# Side-chain swaps in a minibinder against PhnG

The target was PhnG, a phosphonate metabolism protein from Alphaproteobacteria. Its binding site combined a helix rich in charged and polar residues with a neighbouring sheet, which presented hydrophobic side chains bordered by arginines.

Target sequence: MQTASSIDNSARKAALDALAAAPTLALAALWDAWADKPEHTKVRGPEVGLVMVRGRAGGGGAAFNLGEASVSRASVRIVTGEVGHGYCLGRDLGKAEIIAVIDALWQRDAASVEAEIIQPLRTLAVKADQKLRDEAAATKVDFFTMVRGDN

Starting minibinder, 90 residues: MTEEEKKALYDEYVRQLKELIATDSEDNPLKIKDIMQEMVENGLLEGDKDEIDGTLVWVDYDEDQGTYIFAFLNDDGTISTFFLDDEKAQ

Predicted starting complex, target first:
């Protein structure tokens, strides 16, 4: 529940989640196009953490490590004082740091970051998802699904 | 639920979360996840509880904003981030 806060944490969460989900090359291209990138200093990281995914073989055996996933994290302070945080899947330290700078900028000027970075990433995600659904529909004979998949 | 009841429940959840963050137990990430899912279900934390069904991978604290930051790695490979204001920052 937000009252008079200058930071909308719900909108900030949505922006951070979109940045984390973005393909690295798409994010990097939009970031390259951003004019007047602020100077920043590192507060934490960038660094990689490992997360163990556990499973059970044969439906009742002892738990064992099924695999590992890497997650990257960074926190930065931009020259105007805002602190931003970035999290992303993989050993992608550069992406985590870029996300952190964008999060700090978002706190300063959410409208510009939304218009120039977040919304283009959301548009790309919608187009990618629509392409995937169109390919799945092409392998199924189901005319109703194909007609309704275009949004 | 009244606004007074929501505030009291929010404050109690935050107290429990701070205790779990401050202690080092193997079960604490799961307990943190359970509490945050209850907070979402009760409308005290913005988000979808399915966004916190995965693994808690980081807890950070932003001292300037008085805000905890929780990052979850979901089963579909996505990262979901949640912000939780400290009591004194509200």

All structures and outcomes were computed, by assessing the interfaces of predicted complexes, and none was measured. Each round applied one or more swaps to the template, meaning the best design up to that point.

## The third strand and a loop facing the target helix

Round 1 changed binder threonine 81 to isoleucine. In the third strand, Thr81 lay against target Leu16 and Tyr87 and made a backbone hydrogen bond to Asp17. The predicted interaction with the target was essentially unaffected, and the swap was not kept. Ile81 preserved these contacts and added a backbone hydrogen bond to target Lys13, suggesting that either β-branched side chain could fit.

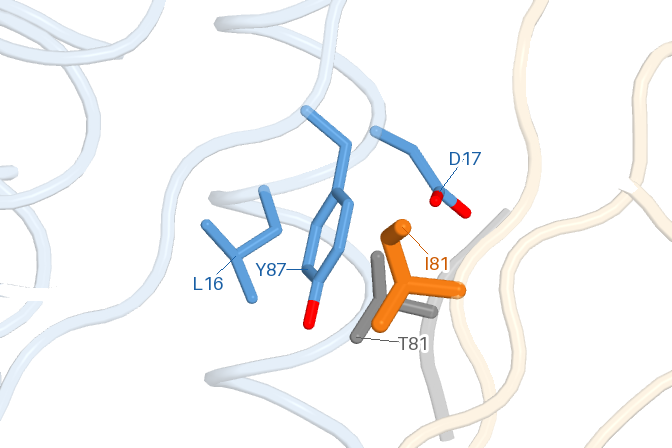
Threonine 81 to isoleucine, with the old side chain in gray, the new one in orange, and target Leu16, Asp17 and Tyr87 in blue. In every panel, a dashed line is a polar contact in that particular model; the text follows the consensus of the predictions, so the two can differ.

Round 2 swapped isoleucine 79 to leucine in the same strand, where Ile79 touched target Val71 and Cys88. This variant underperformed the template in predicted binding and was dropped. Leu79 kept target Cys88 but traded Val71 for Tyr87. The side chains are equal in size, so the position of the branch probably mattered.

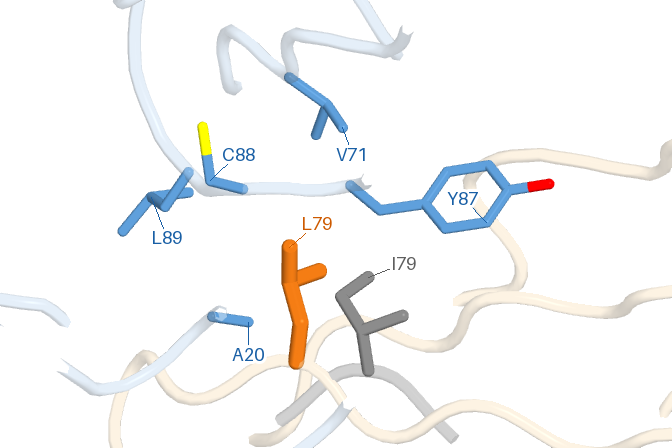
Isoleucine 79 to leucine, beside target Ala20, Val71, Tyr87, Cys88 and Leu89.

Round 3 changed glutamate 46 to glutamine, at a loop position resting on target Ser10. With this swap, modelled binding stayed about where it was, and the template was retained. Gln46 met the same serine, so the contact apparently did not require a charge.

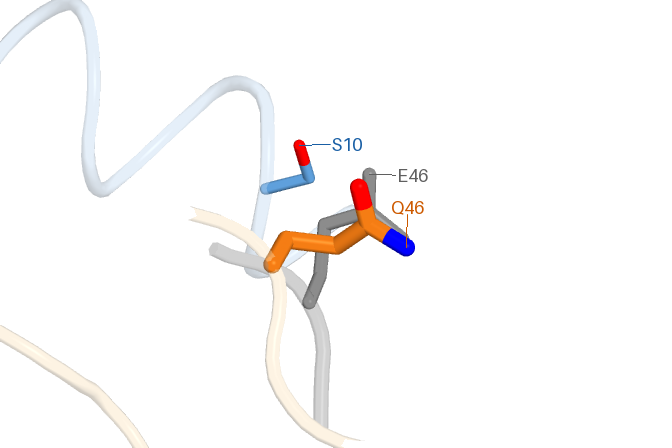
Glutamate 46 to glutamine, next to target Ser10.

## The binder's sheet and its flanking loops

Round 4 combined lysine 6 to arginine, threonine 55 to glutamate and phenylalanine 83 to leucine. Lys6, in the first helix, only grazed target Met1, and Thr55, in the first strand, had no lasting contact. Phe83, in the third strand, lay against target Asn9, Arg12, Lys13 and Leu16. The predicted interaction benefited, and this variant became the template.

Arg6 made no stable contact, Glu55 reached target Arg54, and Leu83 kept the phenylalanine's partners except Leu16. Binder Asp62 also exchanged a hydrogen bond to target His85 for a salt bridge with Arg12, which lost its bond to binder Gln65. An acid near an arginine or a smaller residue against the helix could have helped, but no swap was isolated.

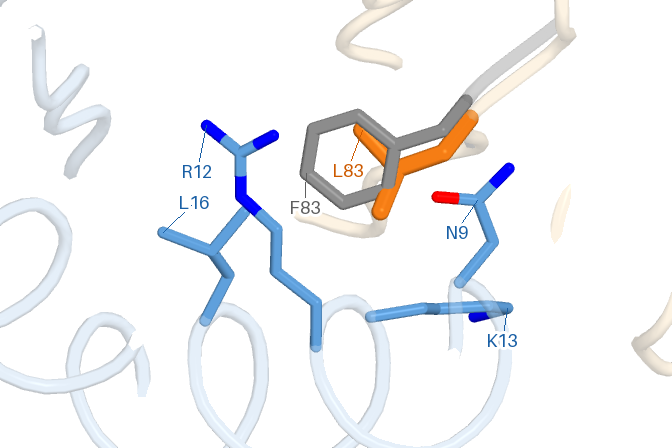
Phenylalanine 83 to leucine, with target Asn9, Arg12, Lys13 and Leu16.

Round 5 swapped glutamine 65 to lysine, in a loop where Gln65 now rested against target Ile7. The binder carrying lysine outperformed the template in computed binding and replaced it. Lys65 kept the Ile7 contact and hydrogen-bonded to target Gln107, while target His85 packed against binder Asp60 in place of Asp62. Lysine plausibly suited this spot by offering a long nonpolar stem with a hydrogen-bond donor at its tip.

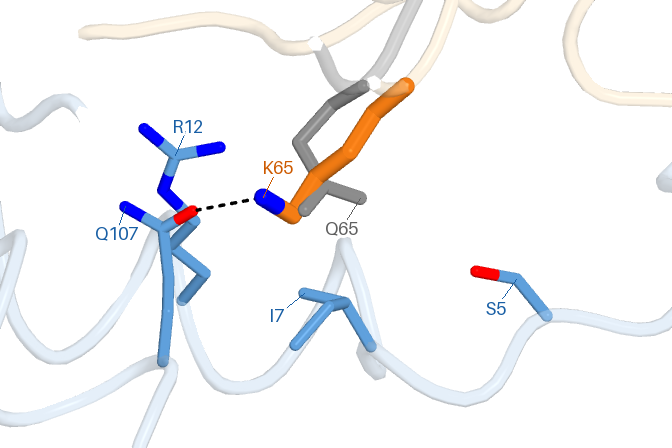
Glutamine 65 to lysine, with target Ser5, Ile7, Arg12 and Gln107.

Round 6 applied isoleucine 79 to leucine to the new template, in which Ile79 touched target Ala20 and Cys88. Predicted binding got worse, and isoleucine was kept. Leu79 held on to Cys88 alone, and binder Glu55 and Leu73 both lost contact with target Val51. The altered branching may have disturbed packing across the sheet.

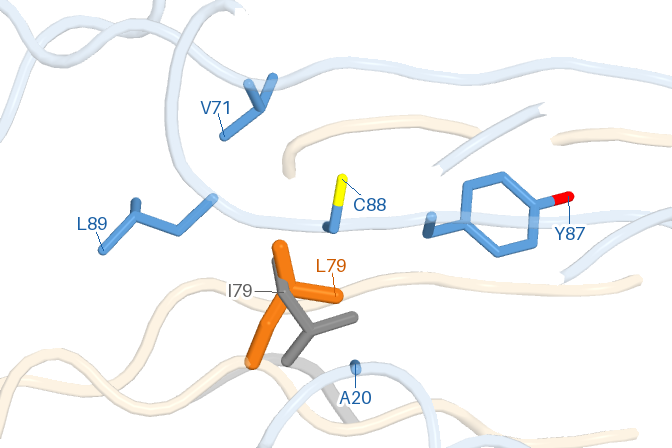
Isoleucine 79 to leucine, among target Ala20, Val71, Tyr87, Cys88 and Leu89.

Round 7 changed aspartate 85 to proline in the third strand, where Asp85 hydrogen-bonded to target Asn9. The modelled interaction suffered, and the swap was discarded. Pro85 only brushed Asn9. Its side chain cannot form a hydrogen bond and its ring fits poorly in a strand, either of which could account for the decline.

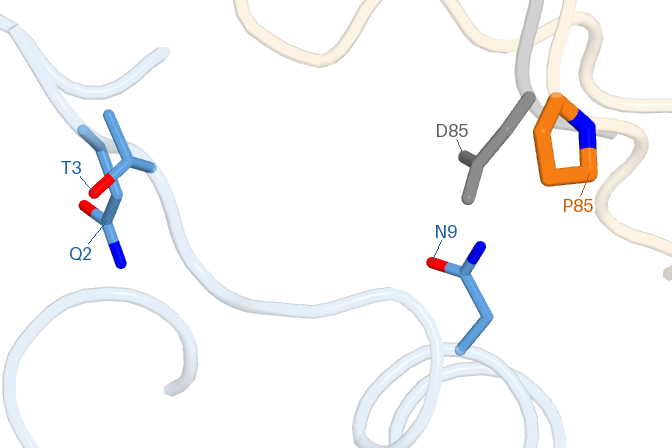
Aspartate 85 to proline, near target Gln2, Thr3 and Asn9.

Round 8 returned to threonine 81 to isoleucine. In this template, Thr81 touched target Leu16 and Tyr87, made backbone hydrogen bonds to Lys13 and Asp17, and also bonded to Asp17 through its side chain. The variant fell far below the template in predicted binding and was rejected.

Ile81 kept the packing and backbone bonds but had no hydroxyl for target Asp17. That side-chain bond had been absent from the starting design, which may explain why the same swap was neutral in round 1. The cost of a swap thus appeared to depend on the contacts its template had formed.

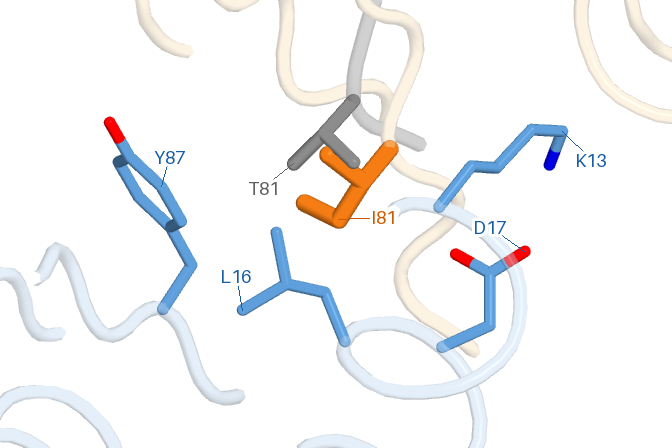
Threonine 81 to isoleucine, with target Lys13, Leu16, Asp17 and Tyr87.

## The polar rim and the helix-facing edge

Round 9 combined glutamate 51 to histidine, lysine 65 to aspartate and phenylalanine 82 to tryptophan. Loop residue Glu51 formed a salt bridge with target Lys13, although it also lay near the like-charged Asp17. Lys65 engaged target Ile7 and Gln107, and Phe82, in the third strand, leaned on target Lys13. Computed binding got worse, so the template stood.

His51 had no persistent contact, Asp65 only skimmed target Val83 and Gln107, and Trp82 still met Lys13. The lost salt bridge and the lost contacts of binder Lys65 were both plausible causes, and could not be separated.

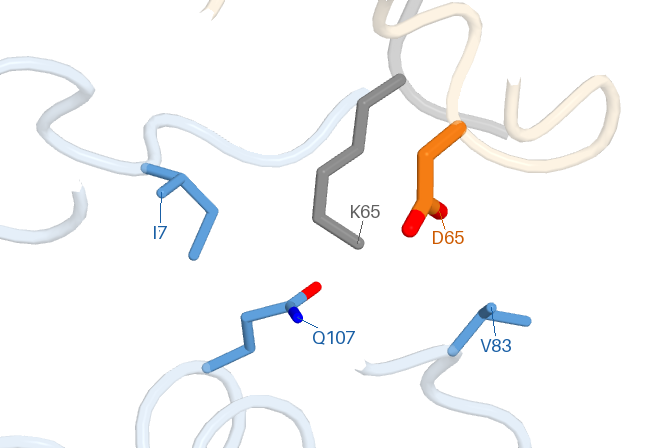
Lysine 65 to aspartate, with target Ile7, Val83 and Gln107.

Round 10 swapped binder lysine 88 to tyrosine, in a C-terminal loop with no stable hold on the target. The predicted interaction was essentially unaffected, and the swap was not adopted. Tyr88 found no partner either, so the position probably lay outside the interface.

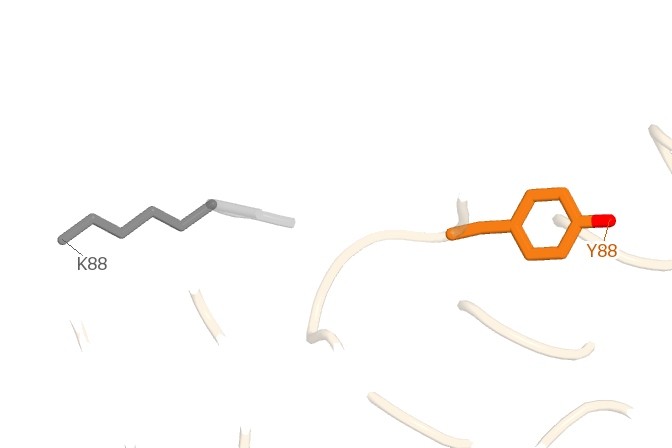
Lysine 88 to tyrosine, with the old binder laid onto the new pose and no target residue near enough to draw.

Round 11 changed glutamate 46 to glutamine, aspartate 85 to lysine and glutamine 90 to serine. Glu46 touched target Ser10, Asp85 bonded to target Asn9, and the terminal Gln90 had no regular partner. This binder underperformed the template in modelled binding and was set aside.

Gln46 hydrogen-bonded to Ser10, Lys85 only grazed target Ser5 and Asn9, and Ser90 stayed free. Binder Asp48 took over from Glu51 in the salt bridge with target Lys13. Rounds 3 and 7 pointed to the lost Asn9 bond as the likelier cause, without proving it.

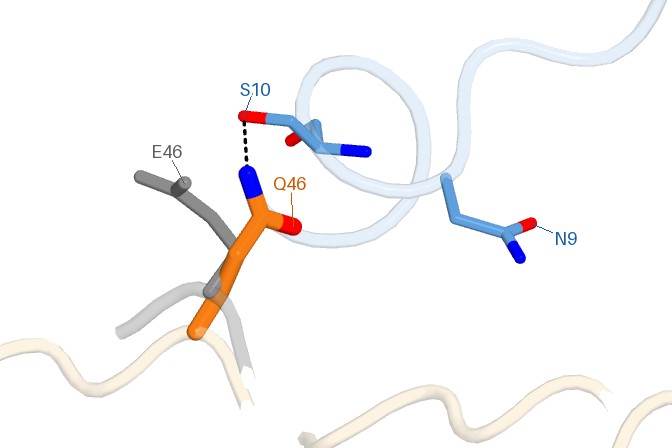
Glutamate 46 to glutamine, beside target Asn9 and Ser10.

Round 12 combined valine 59 to glutamate, threonine 81 to tyrosine and aspartate 85 to glycine. Val59, in the first strand, had no lasting contact. Thr81 engaged target Lys13, Leu16, Asp17 and Tyr87, and Asp85 bonded to target Asn9. For this combination, predicted binding got worse, and none of the swaps was kept.

Glu59 made only glancing contact with target Arg44, Arg73 and Tyr87, as did Gly85 with Asn9. Tyr81 kept the packing and backbone bonds and gained a hydrogen bond to the backbone of target Tyr87, but lost the side-chain bond to Asp17. The new bond may have been too little to offset the losses along the helix.

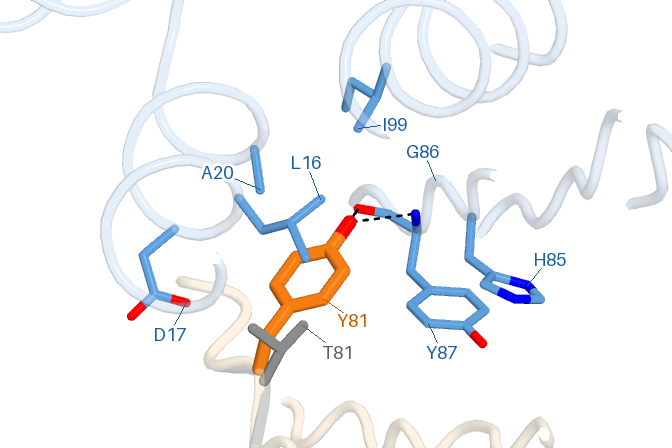
Threonine 81 to tyrosine, among target residues including Leu16, Asp17, Ala20 and Tyr87.

Round 13 swapped leucine 83 to isoleucine, where Leu83 lay against target Asn9, Arg12 and Lys13. The computed interaction was little changed, and leucine stayed. Ile83 touched the same residues, whose flexible side chains could presumably accommodate either shape.

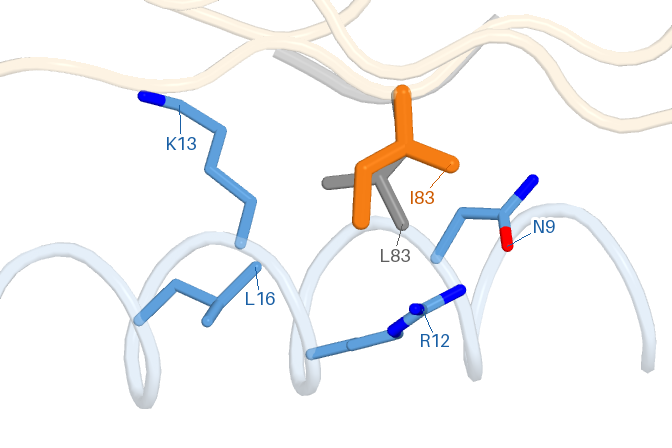
Leucine 83 to isoleucine, with target Asn9, Arg12, Lys13 and Leu16.

Round 14 brought together glutamate 46 to aspartate, lysine 65 to asparagine and isoleucine 79 to leucine. On the target, Glu46 touched Ser10, Lys65 engaged Ile7 and Gln107, and Ile79 met Ala20 and Cys88. The variant roughly matched the template in predicted binding and did not replace it.

Asp46 kept Ser10, Asn65 kept the Gln107 bond but lost Ile7, and Leu79 lay against target Tyr87 and Cys88. Binder Glu55 also gained a salt bridge with target Arg54. Since Leu79 alone had been unfavorable, the accompanying swaps apparently compensated, perhaps through that bridge.

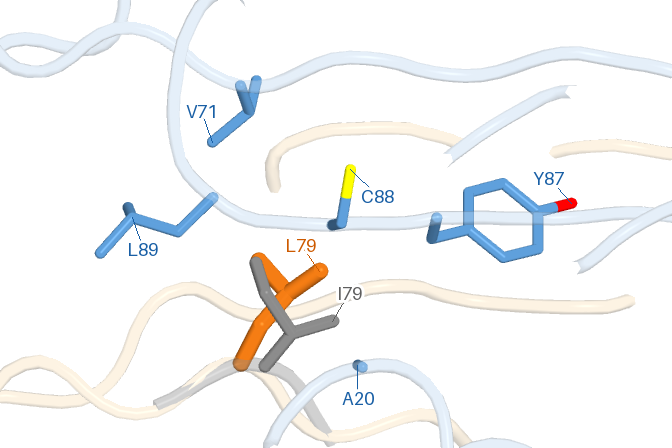
Isoleucine 79 to leucine, with target Ala20, Val71, Tyr87, Cys88 and Leu89.

## The face of the target sheet

Round 15 changed binder alanine 71 to serine in the second strand, where the alanine's methyl group rested on target Tyr87. The predicted interaction suffered severely, and the swap was rejected. The variant could not be placed on the target with confidence, so its contacts were unknown. A hydroxyl may have been costly to bury in a snug, nonpolar contact with the ring.

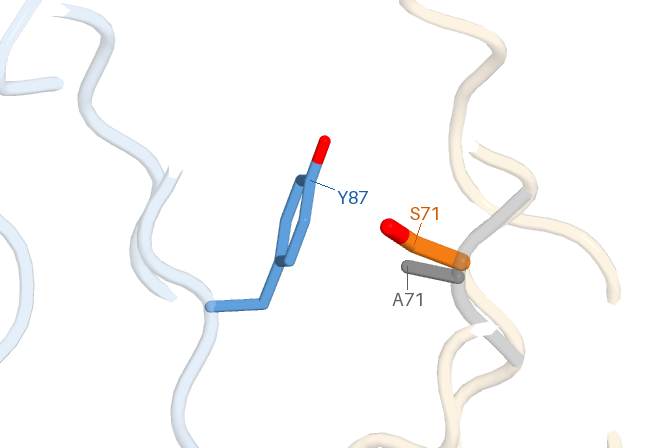
Alanine 71 to serine near target Tyr87, with the variant laid onto the earlier design's pose.

Round 16 combined aspartate 60 to glutamine, threonine 67 to valine and glutamine 90 to phenylalanine. Asp60, in the first strand, formed salt bridges with target Arg44 and Arg73, touched His85 and hydrogen-bonded to Tyr87. Thr67, in the second strand, scarcely reached target Asn9, and Gln90 had no stable contact. Modelled binding got much worse, and the template was retained.

No reliable arrangement of the complex emerged. Removing the charge that paired with the arginines was the most likely cause, although the other swaps could have contributed.

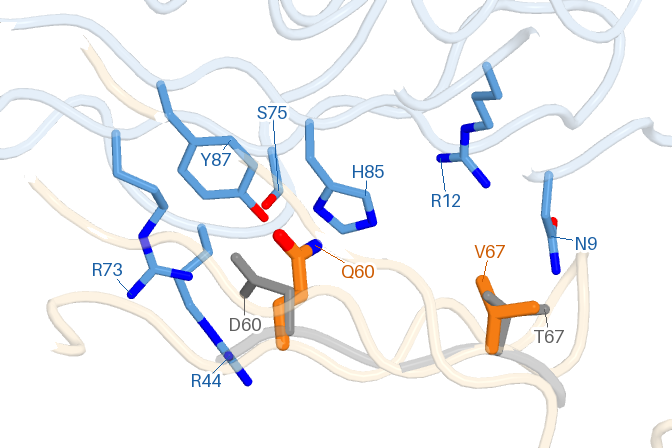
Aspartate 60 to glutamine and threonine 67 to valine, laid onto the earlier design's pose near target Asn9, Arg44, Arg73, His85 and Tyr87.

Round 17 changed leucine 73 to phenylalanine, glycine 77 to leucine and aspartate 85 to asparagine. Leu73, in the second strand, touched target Val51 and Val71. In the third strand, Gly77 brushed target Leu89 and Asp85 bonded to target Asn9. This binder was about level with the template in computed binding and was not carried forward.

Phe73 lay against target Val51, Val53 and Leu89, Leu77 reached Val53, and Asn85 hydrogen-bonded to target Ser5 and Asn9. However, binder Val57 lost target Val71, and binder Trp58 lost target Glu47. The larger side chains may have redistributed the packing without improving it.

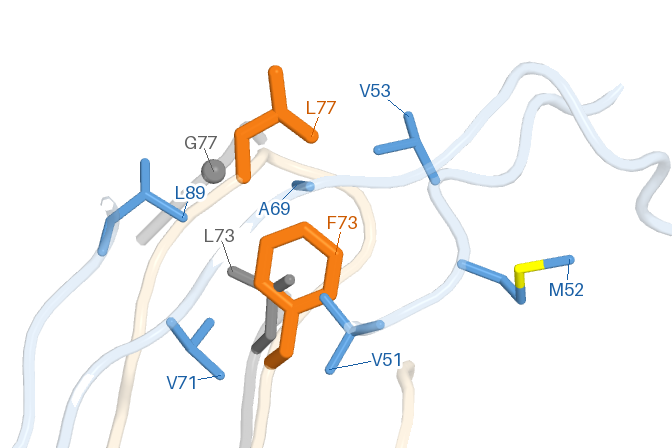
Leucine 73 to phenylalanine and glycine 77 to leucine, with target residues including Val51, Val53, Val71 and Leu89.

Round 18 combined lysine 7 to arginine, glutamate 46 to alanine and isoleucine 79 to leucine. Binder Lys7, in the first helix, had no lasting contact, Glu46 touched target Ser10, and Ile79 met target Ala20 and Cys88. The predicted interaction suffered greatly, and the variant was dropped.

Arg7 found no partner, Ala46 still touched Ser10, and Leu79 lay against target Tyr87 and Cys88. The binder shifted on the target, and its Glu51 lost the salt bridge with target Lys13. Leu79 probably contributed, but the local contacts did not explain the size of the decline.

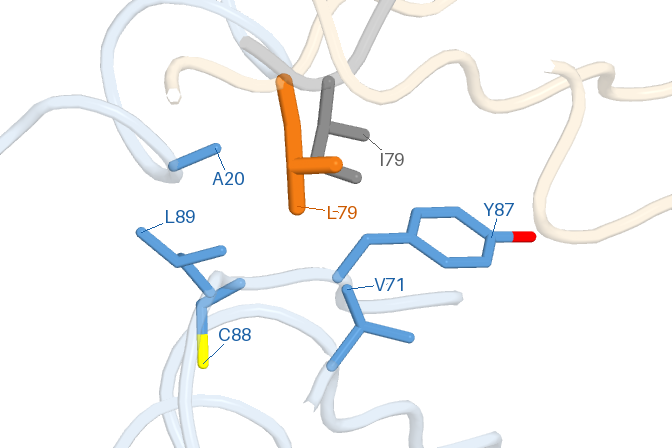
Isoleucine 79 to leucine, near target Ala20, Val71, Tyr87, Cys88 and Leu89.

## The whole interface

The best design was the template established in round 5. It carried lysine 6 to arginine, threonine 55 to glutamate, glutamine 65 to lysine and phenylalanine 83 to leucine. It was predicted to bind better than the starting design, and its interface was modelled with confidence.

Final sequence: MTEEERKALYDEYVRQLKELIATDSEDNPLKIKDIMQEMVENGLLEGDKDEIDGELVWVDYDEDKGTYIFAFLNDDGTISTFLLDDEKAQ

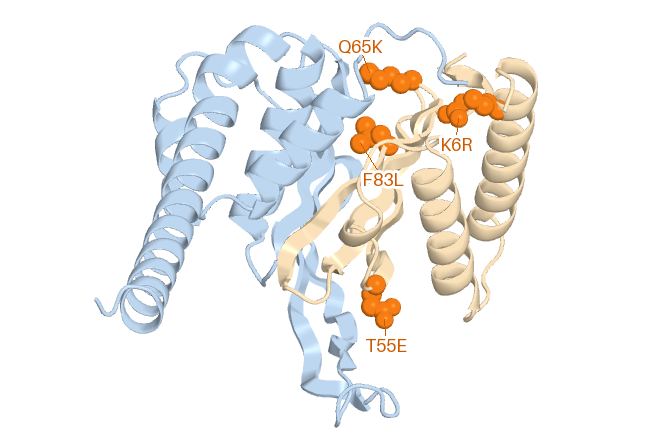
The whole final complex, with the target in pale blue, the binder in pale orange and the side chains that differ from the start as orange spheres.

Against the target sheet, the predictions favored an acid at binder position 60, paired with target Arg44 and Arg73, and a small nonpolar residue at position 71, against target Tyr87. Binder Val57, Trp58, Ile69 and Leu73 supplied the surrounding packing, while Asp62 and Asp64 paired with target Arg12 and Arg77. Of these supporting residues, only Leu73 was varied.

Along the target helix, the predictions favored isoleucine at binder position 79, a threonine at 81 able to bond to target Asp17, and leucine or isoleucine at 83. Position 85 appeared to need a hydrogen-bonding partner for target Asn9. In the loops, the favored design had lysine at 65, spanning target Ile7 and Gln107, and an acid near target Lys13.

The predictions argued against serine at binder position 71, leucine at 79, proline at 85, loss of the hydroxyl at 81 once it was bonded and, less certainly, loss of the charge at 60. Added bulk at position 88, or in the combination tried at 73 and 77, brought no predicted gain.